A tryptophan stood out among the leucines, isoleucines and phenylalanines of the binding site, a largely helical, hydrophobic surface interspersed with charged residues. The target was a DUF7660 domain-containing protein from Bacillales, and the binder was a 78-residue minibinder that met it with two helices and the loops at either end. Every structure and every effect on binding described here was computed, not measured.

Target sequence: MNTKNIENREEFISFIDELKKDLFANKTEWENLTLEDYLEAIKGWMEDTNSLPSNPNWSTFAEILMSGKFYE

Starting binder: STDWPDPILDALADALIELTAAYAPKMAGLQARQRARAAGDPEGAEPSRQDRANSRRRFRALRRLVTLTLFPEYLPNQ

Backbone model:
């Protein structure tokens, strides 16, 4: 799933729907499979990252949600 | 897009905007803390009690919205 091409609300909605389907269908690809692990990963990523822009956009929001899948 | 519950997704985007706004100044805040430390005032850039409470509130809002969208099986309904 690509976070860089999300430029509007409708594409963000589609990204959320794809992320839901990915969690259901591809659990072995996820580092964080529980709600608490997912949220802790987002928190840790946001505390650790240097990549958050001062002027965030829809791709920024998608990147934050994607960090919950991969970050540890 | 007409099939999604717009208020929930709008609230999720708003929560993410607020979180990004809180964390994006972190780099400027890190530089400000470094400058304050060099000037002998290491506590001048530390988060206030209100800033910490706002951060907890923002993550609580995120948790609810993530639960409603990605983890609906975790909703307290029993």
């Amino acid at each position: 799933m690509n976070t860089k091409n999300i430029e509007n609300r409708e594409e963000f909605i589609s990204f959320i729907d794809e992320l839901k389907k990915d969690l259901f269908a591809n659990k072995t690809e996820w580092e964080n499979l529980t709600l608490e692990d997912y949220l802790e990963a987002i928190k840790g990523w946001m505390e650790d990252t240097n990549s958050l822009p001062s002027n965030p956009n829809w791709s920024t929001f998608a990147e934050i949600l994607m960090s919950g899948k991969f970050y540890e | 897009s007409t099939d999604w519950p717009d208020p929930i997704l709008d609230a999720l985007a708003d929560a993410l905007i607020e979180l990004t706004a809180a964390y994006a100044p972190k780099m400027a805040g890190l530089q400000a803390r470094q400058r304050a430390r060099a000037a002998g005032d290491p506590e001048g850039a530390e988060p206030s009690r209100q800033d910490r409470a706002n951060s907890r509130r923002r993550f609580r809002a995120l948790r609810r919205l993530v639960t409603l969208t990605l983890f609906p099986e975790y909703l307290p309904n029993q």

Each variant was built on the baseline, the best design up to that point, and compared with it. All mutations were in the binder, and they were carried forward only when a variant scored above the baseline.

## Variant 1: position 70

The mutation p.Leu70Ala shortened a second-helix leucine that lay against target Leu19, Lys20 and Tyr38. The variant scored far below the baseline, and no reliable binding arrangement emerged. Alanine probably could not fill the hydrophobic space that leucine had occupied.

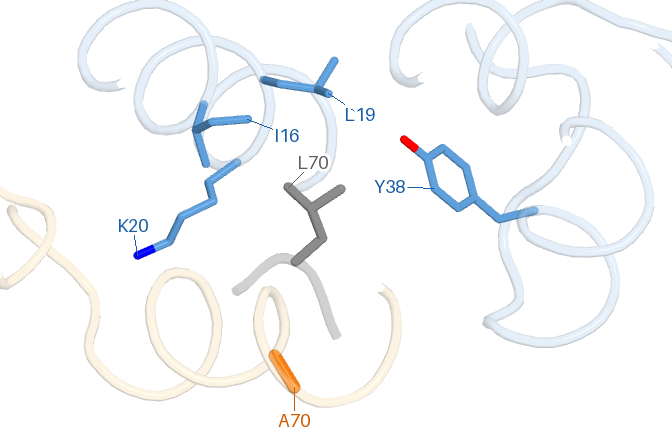
The p.Leu70Ala variant laid onto the earlier pose, with the old side chain gray, the new one orange, and target Ile16, Leu19, Lys20 and Tyr38 blue. Throughout, dashed lines are the polar contacts of just the one model drawn; some don't hold up in repeat predictions, and the text doesn't count them.

## Variant 2: positions 69 and 74

Here p.Thr69Met replaced a threonine that grazed target Ile16 and Lys20, and p.Tyr74Arg replaced a loop tyrosine resting on target Thr34 and Leu35. The pair was predicted to be very harmful. The binder could not be placed with confidence, so no contacts explained the loss or singled out either mutation.

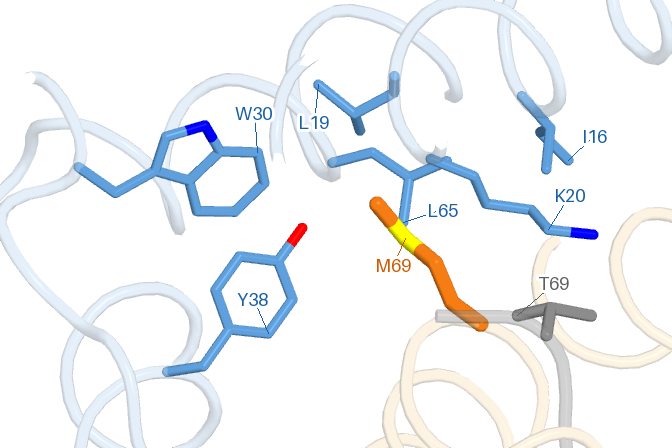
The p.Thr69Met site, with target Ile16, Lys20, Trp30 and Tyr38.

## Variant 3: positions 4 and 20

In the N-terminal loop, p.Trp4Phe reduced a ring that touched target Ile13 and Asp17; in the first helix, p.Thr20Gln lengthened a residue beside target Pro56. This variant scored above the baseline, and both mutations were kept.

The binder shifted. Its Phe4 retained the old partners and added target Ile16, while its Gln20 met target Phe61, and the salt bridge from binder Asp10 to target Arg9 disappeared. Better hydrophobic seating may have outweighed that loss, though neither mutation could be credited alone.

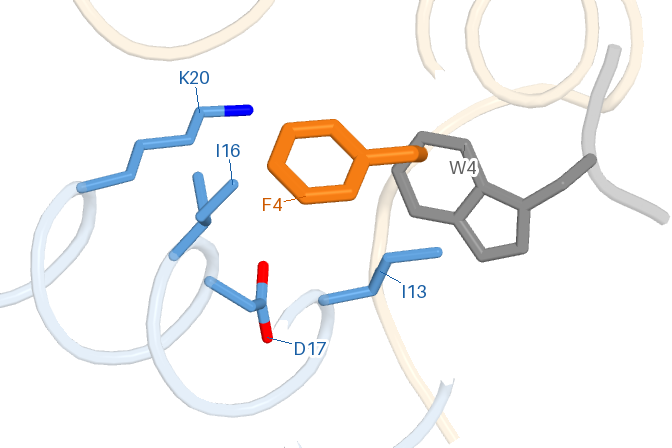
The p.Trp4Phe site by target Ile13, Ile16, Asp17 and Lys20, with the old binder laid onto the new pose.

## Variant 4: positions 17 and 65

The mutation p.Ile17Asp put a charge on a first-helix position that now had no stable partner, and p.Leu65Val trimmed a residue that only brushed target Ile16. Together they were predicted to be helpful and entered the baseline. Binder Asp17 formed a salt bridge with target Arg9, whereas binder Val65 remained marginal. The charge pair was the likelier explanation, although it was not tested separately.

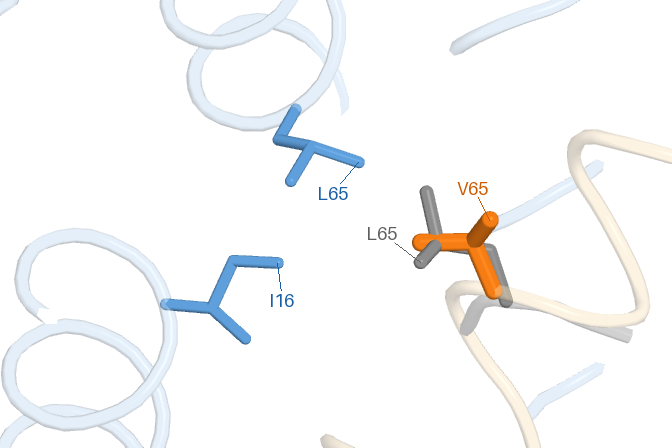
A close view of p.Leu65Val with target Ile16 and Leu65.

## Variant 5: positions 19 and 23

Both p.Leu19Arg and p.Tyr23Glu replaced residues lying on target Phe61; the tyrosine also touched target Pro56 and hydrogen-bonded to the backbone of target Pro53. The result scored far below the baseline, with no trustworthy pose. Burying charge against this nonpolar patch was a plausible cause, since a charged group pays heavily for giving up water.

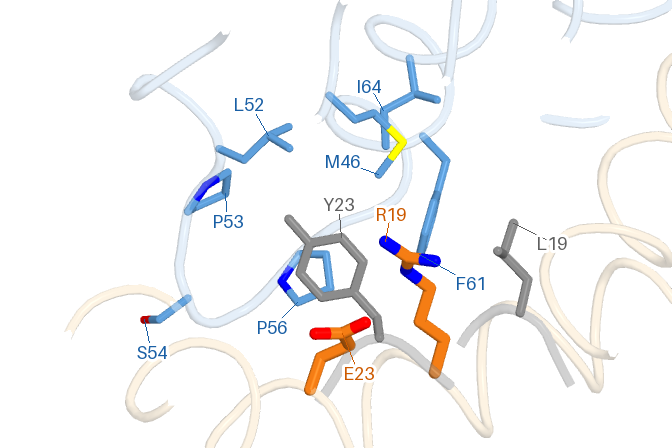
The p.Leu19Arg and p.Tyr23Glu variant laid onto the earlier pose, near target Met46, Pro53, Pro56 and Phe61.

## Variant 6: positions 4 and 23

With p.Phe4His, a more polar ring replaced the one contacting target Ile13, Ile16, Asp17 and Lys20, while p.Tyr23Val removed the ring beside target Pro53, Pro56 and Phe61. The combination was predicted to be strongly harmful. Binder His4 held no lasting contact, and the neighboring Asp3 lost its salt bridge to target Lys21. Binder Val23 still reached target Pro56 and Phe61 but lacked the hydrogen bond. A loosened loop and thinner helix packing may both have contributed.

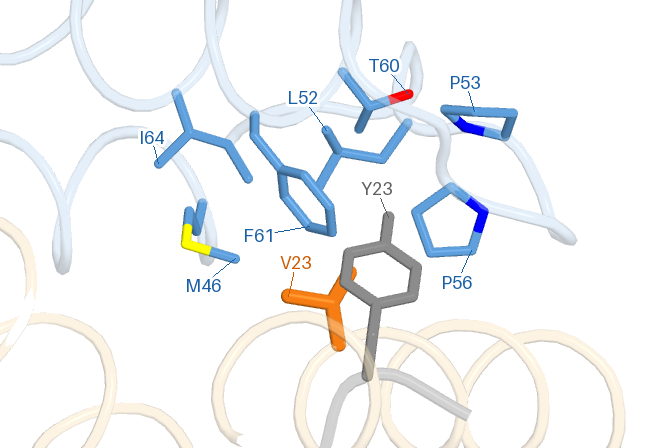
The p.Tyr23Val site among target Pro53, Pro56, Thr60 and Phe61.

## Variant 7: positions 16 and 71

The mutation p.Leu16Tyr enlarged a leucine set among target Arg9, Phe12, Ile13 and Trp58, and p.Phe71Asp replaced a loop ring nestled against target Leu23, Leu33, Thr34, Leu35 and Tyr38. The variant scored far below the baseline, and its placement was uncertain. Crowding at the first site or a buried carboxylate at the second could have been responsible.

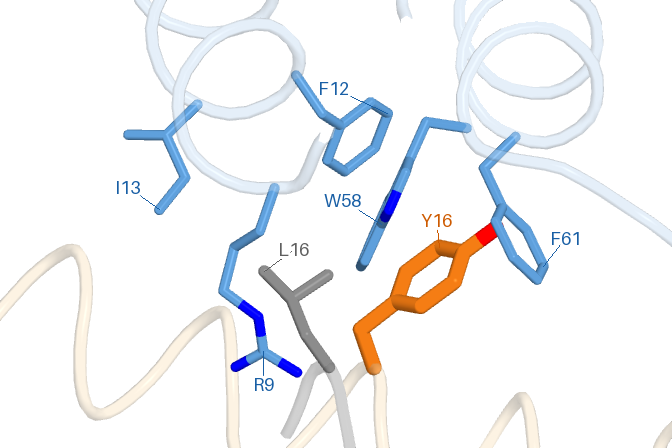
The p.Leu16Tyr mutation laid onto the earlier pose, with target Arg9, Phe12, Ile13, Trp58 and Phe61.

## Variant 8: positions 2 and 74

At opposite ends of the binder, p.Thr2Pro altered a residue touching target Ile13 and Asp17, and p.Tyr74Asp altered one touching target Leu35. These changes were predicted to be very harmful. Binder Asp74 kept its partner, but binder Pro2 had no steady one, and binder Leu16 and Gln20 both let go of target Arg9. Proline's restricted backbone may have disturbed the N-terminal region, though the aspartate could not be cleared.

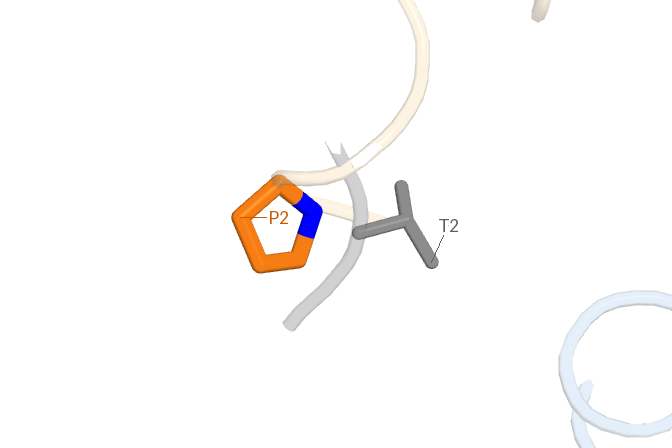
The p.Thr2Pro site, with the old binder laid onto the new pose and no target residue near enough to draw.

## Variant 9: position 23

On its own, p.Tyr23Phe removed the hydroxyl from a residue that bonded to the backbone of target Pro53 and lay on target Pro56 and Phe61. It scored above the baseline and was retained. Binder Phe23 kept both packing partners and added target Met46 and Ile64, although binder Arg63 lost its salt bridge to target Glu36. Without a hydroxyl to satisfy, the ring apparently settled further into the hydrophobic patch, a good trade for the hydrogen bond in this setting.

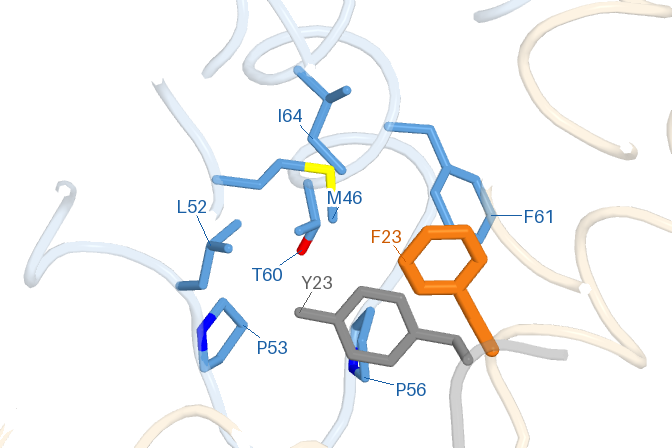
A close view of p.Tyr23Phe with target Met46, Pro53, Pro56, Phe61 and Ile64.

## Variant 10: positions 16 and 37

In the first helix, p.Leu16Lys placed a charge among target Arg9, Phe12, Ile13 and Trp58, and p.Arg37Pro replaced an arginine bonded to the backbone of target Glu47. The pair scored far below the baseline. Binder Lys16 touched only target Trp58 and Phe61, and binder Pro37 had no consistent partner. Lysine probably suited a greasy pocket next to an arginine poorly, and proline may also have distorted the helix.

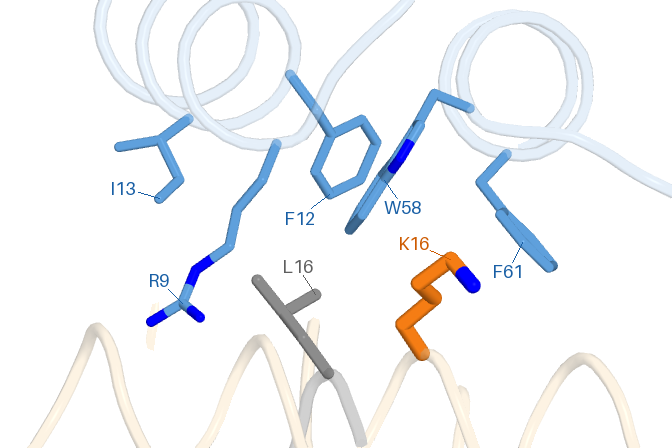
The p.Leu16Lys site, with target Arg9, Phe12, Ile13, Trp58 and Phe61.

## Variant 11: position 23

The single mutation p.Phe23Val shrank the residue spanning target Met46, Pro56, Phe61 and Ile64. It was predicted to be harmful. Valine reached only target Pro56 and Phe61, suggesting that this position needed the reach of a ring as well as nonpolar character.

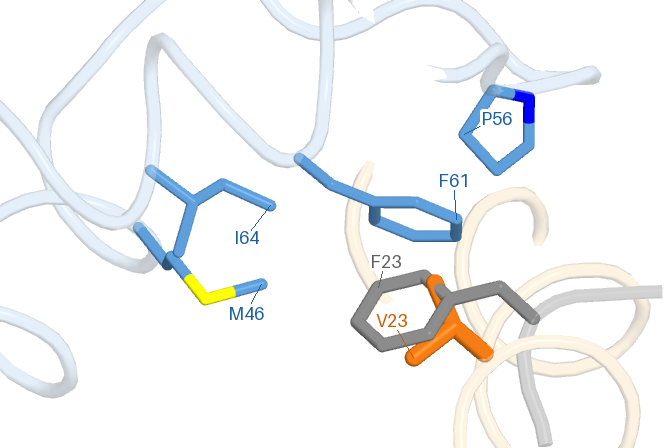
The p.Phe23Val mutation beside target Met46, Pro56, Phe61 and Ile64.

## Variant 12: positions 26 and 58

One mutation fell in each helix: p.Lys26Phe at a lysine that skimmed target Ser54 and Asn55, and p.Arg58Phe at an arginine without a regular partner. The variant scored above the baseline and replaced it.

Both new rings lay against target Met46, as did binder Leu30, while binder Phe23 gave up target Met46 and Ile64. Methionine's flexible, sulfur-containing side chain packs well with aromatic rings, so enclosing it probably helped. The share owed to each ring remained unknown.

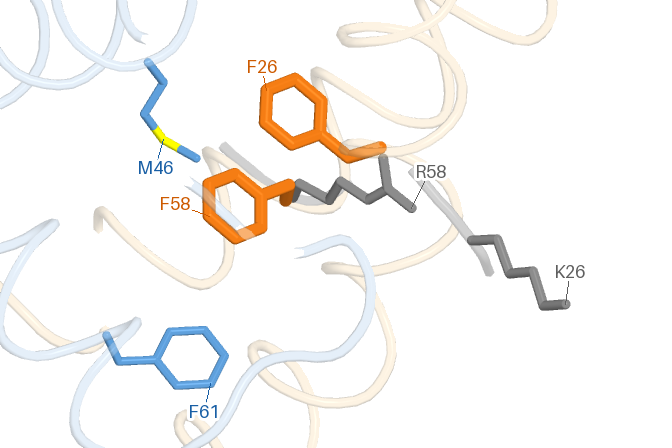
The p.Lys26Phe and p.Arg58Phe sites by target Met46 and Phe61, with the old binder laid onto the new pose.

## Variant 13: position 63

In the second helix, p.Arg63Trp replaced an arginine that lay along target Leu35 and Leu39 and paired with target Glu36. The mutation was predicted to be harmless, but brought no gain and was not kept. Tryptophan maintained the leucine contacts without the salt bridge, which suggested that the charge pair was dispensable.

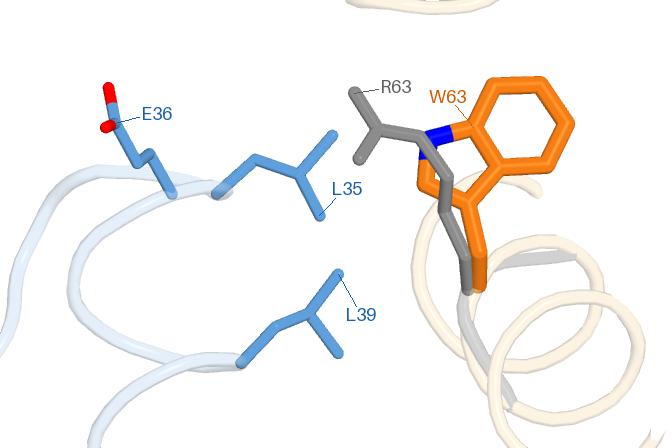
A close view of p.Arg63Trp with target Leu35, Glu36 and Leu39.

## Variant 14: positions 19 and 23

Here p.Leu19Gly removed a side chain touching target Phe61, and p.Phe23Tyr restored the hydroxyl to the ring on target Pro56, Thr60 and Phe61. The variant scored about level with the baseline. Binder Gly19 hardly reached target Phe61, while binder Tyr23 kept the ring's contacts, added target Asn55 and regained the bond to the target Pro53 backbone. The leucine seemed expendable, and the hydroxyl perhaps cost less now that other rings covered target Met46, though opposing effects could have cancelled.

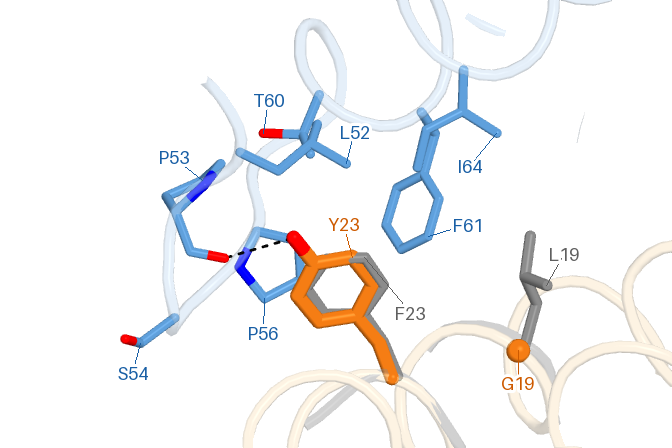
The p.Leu19Gly and p.Phe23Tyr sites, with target Pro53, Pro56, Thr60 and Phe61.

## Variant 15: positions 20 and 74

The mutation p.Gln20Met replaced a glutamine that hydrogen-bonded to target Arg9 and touched target Trp58 and Phe61. Alongside it, p.Tyr74Glu replaced a tyrosine that rested on target Leu35 and bonded to its backbone. The pair was predicted to be neutral. Both hydrogen bonds vanished while the packing survived, so neither bond appeared essential.

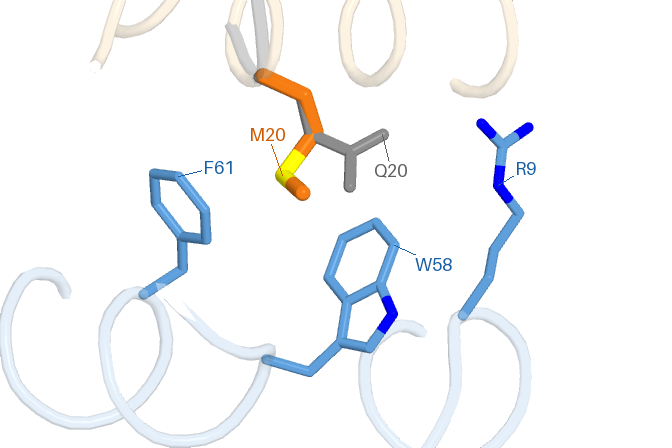
The p.Gln20Met mutation near target Arg9, Trp58 and Phe61.

## Variant 16: positions 13 and 59

With p.Ala13Glu, an acid replaced an alanine whose backbone bonded to target Arg9, and p.Phe59Tyr added a hydroxyl to the ring on target Lys43. The variant scored much the same as the baseline. Binder Glu13 added a salt bridge to target Arg9, and binder Tyr59 stayed on the lysine. Because binder Asp17 already paired with that arginine, another acid may have had little to add.

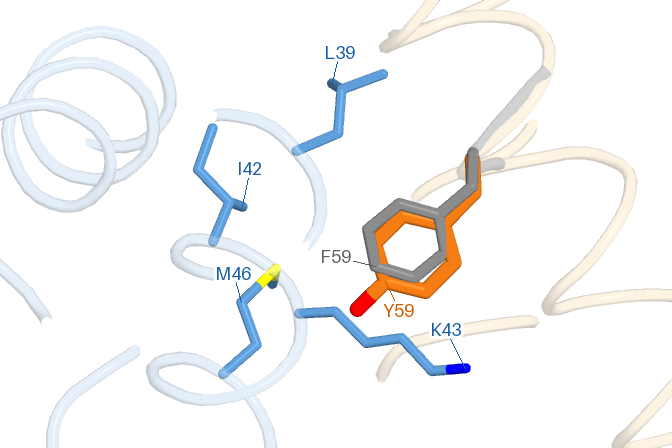
The p.Phe59Tyr site, with target Leu39, Ile42, Lys43 and Met46.

## Variant 17: positions 24 and 34

In the first helix, p.Ala24Met extended a residue just within reach of target Ser54, and p.Gln34Met replaced a glutamine bonded to the backbone of target Met46, Glu47 and Thr49. Together they were predicted to be neither helpful nor harmful. Binder Met24 reached target Pro56, while binder Met34 made only glancing contact. The new packing may have offset the lost bonds, or those bonds may have offered little over bonds to water.

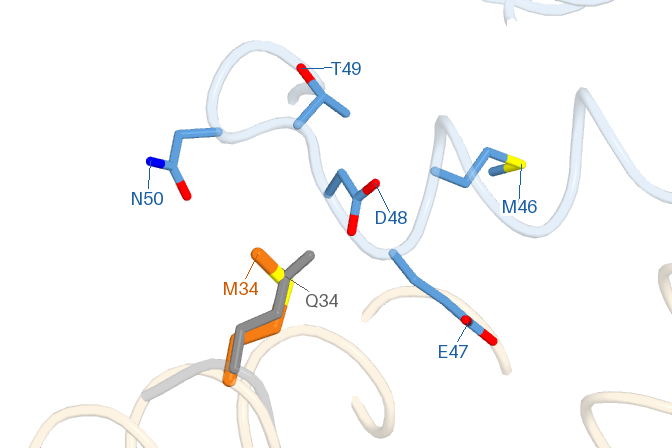
A close view of p.Gln34Met with target Met46, Glu47, Thr49 and Asn50.

## Variant 18: position 13

The mutation p.Ala13Ser gave a hydroxyl to the residue whose backbone engaged target Arg9. It scored on a par with the baseline. Serine kept that bond and added a side-chain hydrogen bond to the same arginine, probably gaining about as much as it lost in hydration.

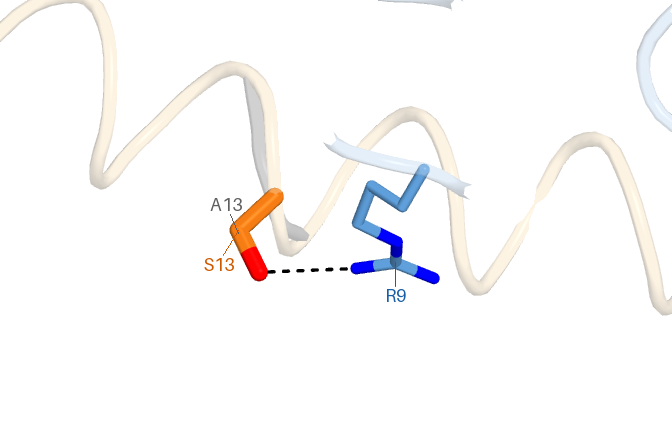
The p.Ala13Ser site beside target Arg9.

## Variant 19: positions 62 and 66

In the second helix, p.Leu62Tyr enlarged a residue on target Leu39 and Ile42, and p.Val66Ile enlarged one on target Leu35, Tyr38 and Leu39. The variant scored below the baseline. Binder Tyr62 instead met target Phe61, Ile64 and Leu65 and bonded to the phenylalanine's backbone, while binder Ile66 exchanged target Leu39 for target Leu65. Both had left target Leu39, so the extra bulk may have spoiled an already close fit.

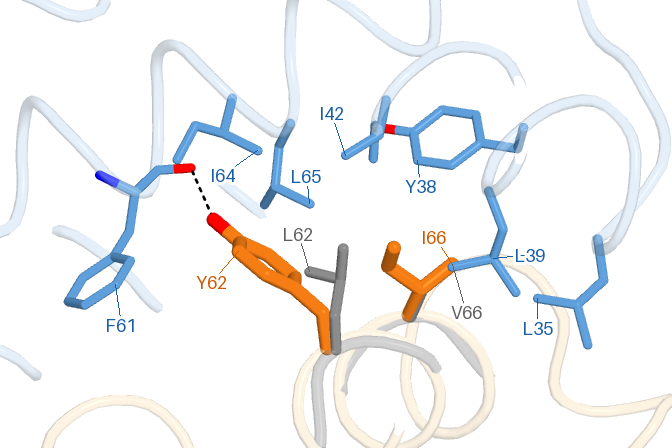
The p.Leu62Tyr and p.Val66Ile sites among target Leu35, Tyr38, Leu39, Ile42, Phe61 and Leu65.

## The resulting design

The best design overall was variant 12, which scored far above the starting binder. It carried p.Trp4Phe, p.Ile17Asp, p.Thr20Gln, p.Tyr23Phe, p.Lys26Phe, p.Arg58Phe and p.Leu65Val, and its interface was predicted with confidence.

Final binder: STDFPDPILDALADALDELQAAFAPFMAGLQARQRARAAGDPEGAEPSRQDRANSRRFFRALRRVVTLTLFPEYLPNQ

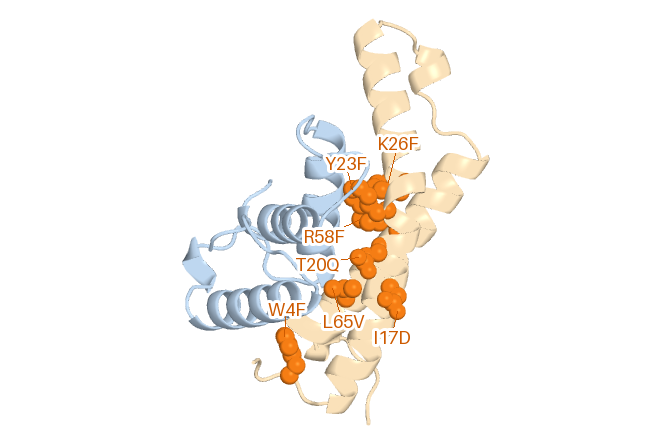
The whole final complex, with the target pale blue, the binder pale orange and the side chains that differ from the start as orange spheres.

The predictions favored well-fitted hydrophobic side chains along both helices. The clearest cases, from single mutations, were leucine at binder position 70, against target Leu19 and Tyr38, and an aromatic ring at binder position 23, over target Pro56 and Phe61. Paired mutations gave less direct support to binder Phe4 on target Ile13 and Ile16, binder Leu16 by target Phe12 and Trp58, binder Phe26 and Phe58 around target Met46, and binder Phe71 by target Leu23 and Tyr38. They also favored an acid at binder position 17, facing target Arg9, and a long uncharged side chain at binder position 20.

The changes to avoid, as predicted, were small side chains at binder positions 23 and 70 and, with the uncertainty of paired mutations, charges at 16, 19, 23 or 71, histidine at 4, proline at 2 or 37, and extra bulk at 16, 62 or 66. Further polar contacts to target Arg9 brought no predicted gain in binding, and several hydrogen bonds could be given up with little apparent cost when the hydrophobic packing held.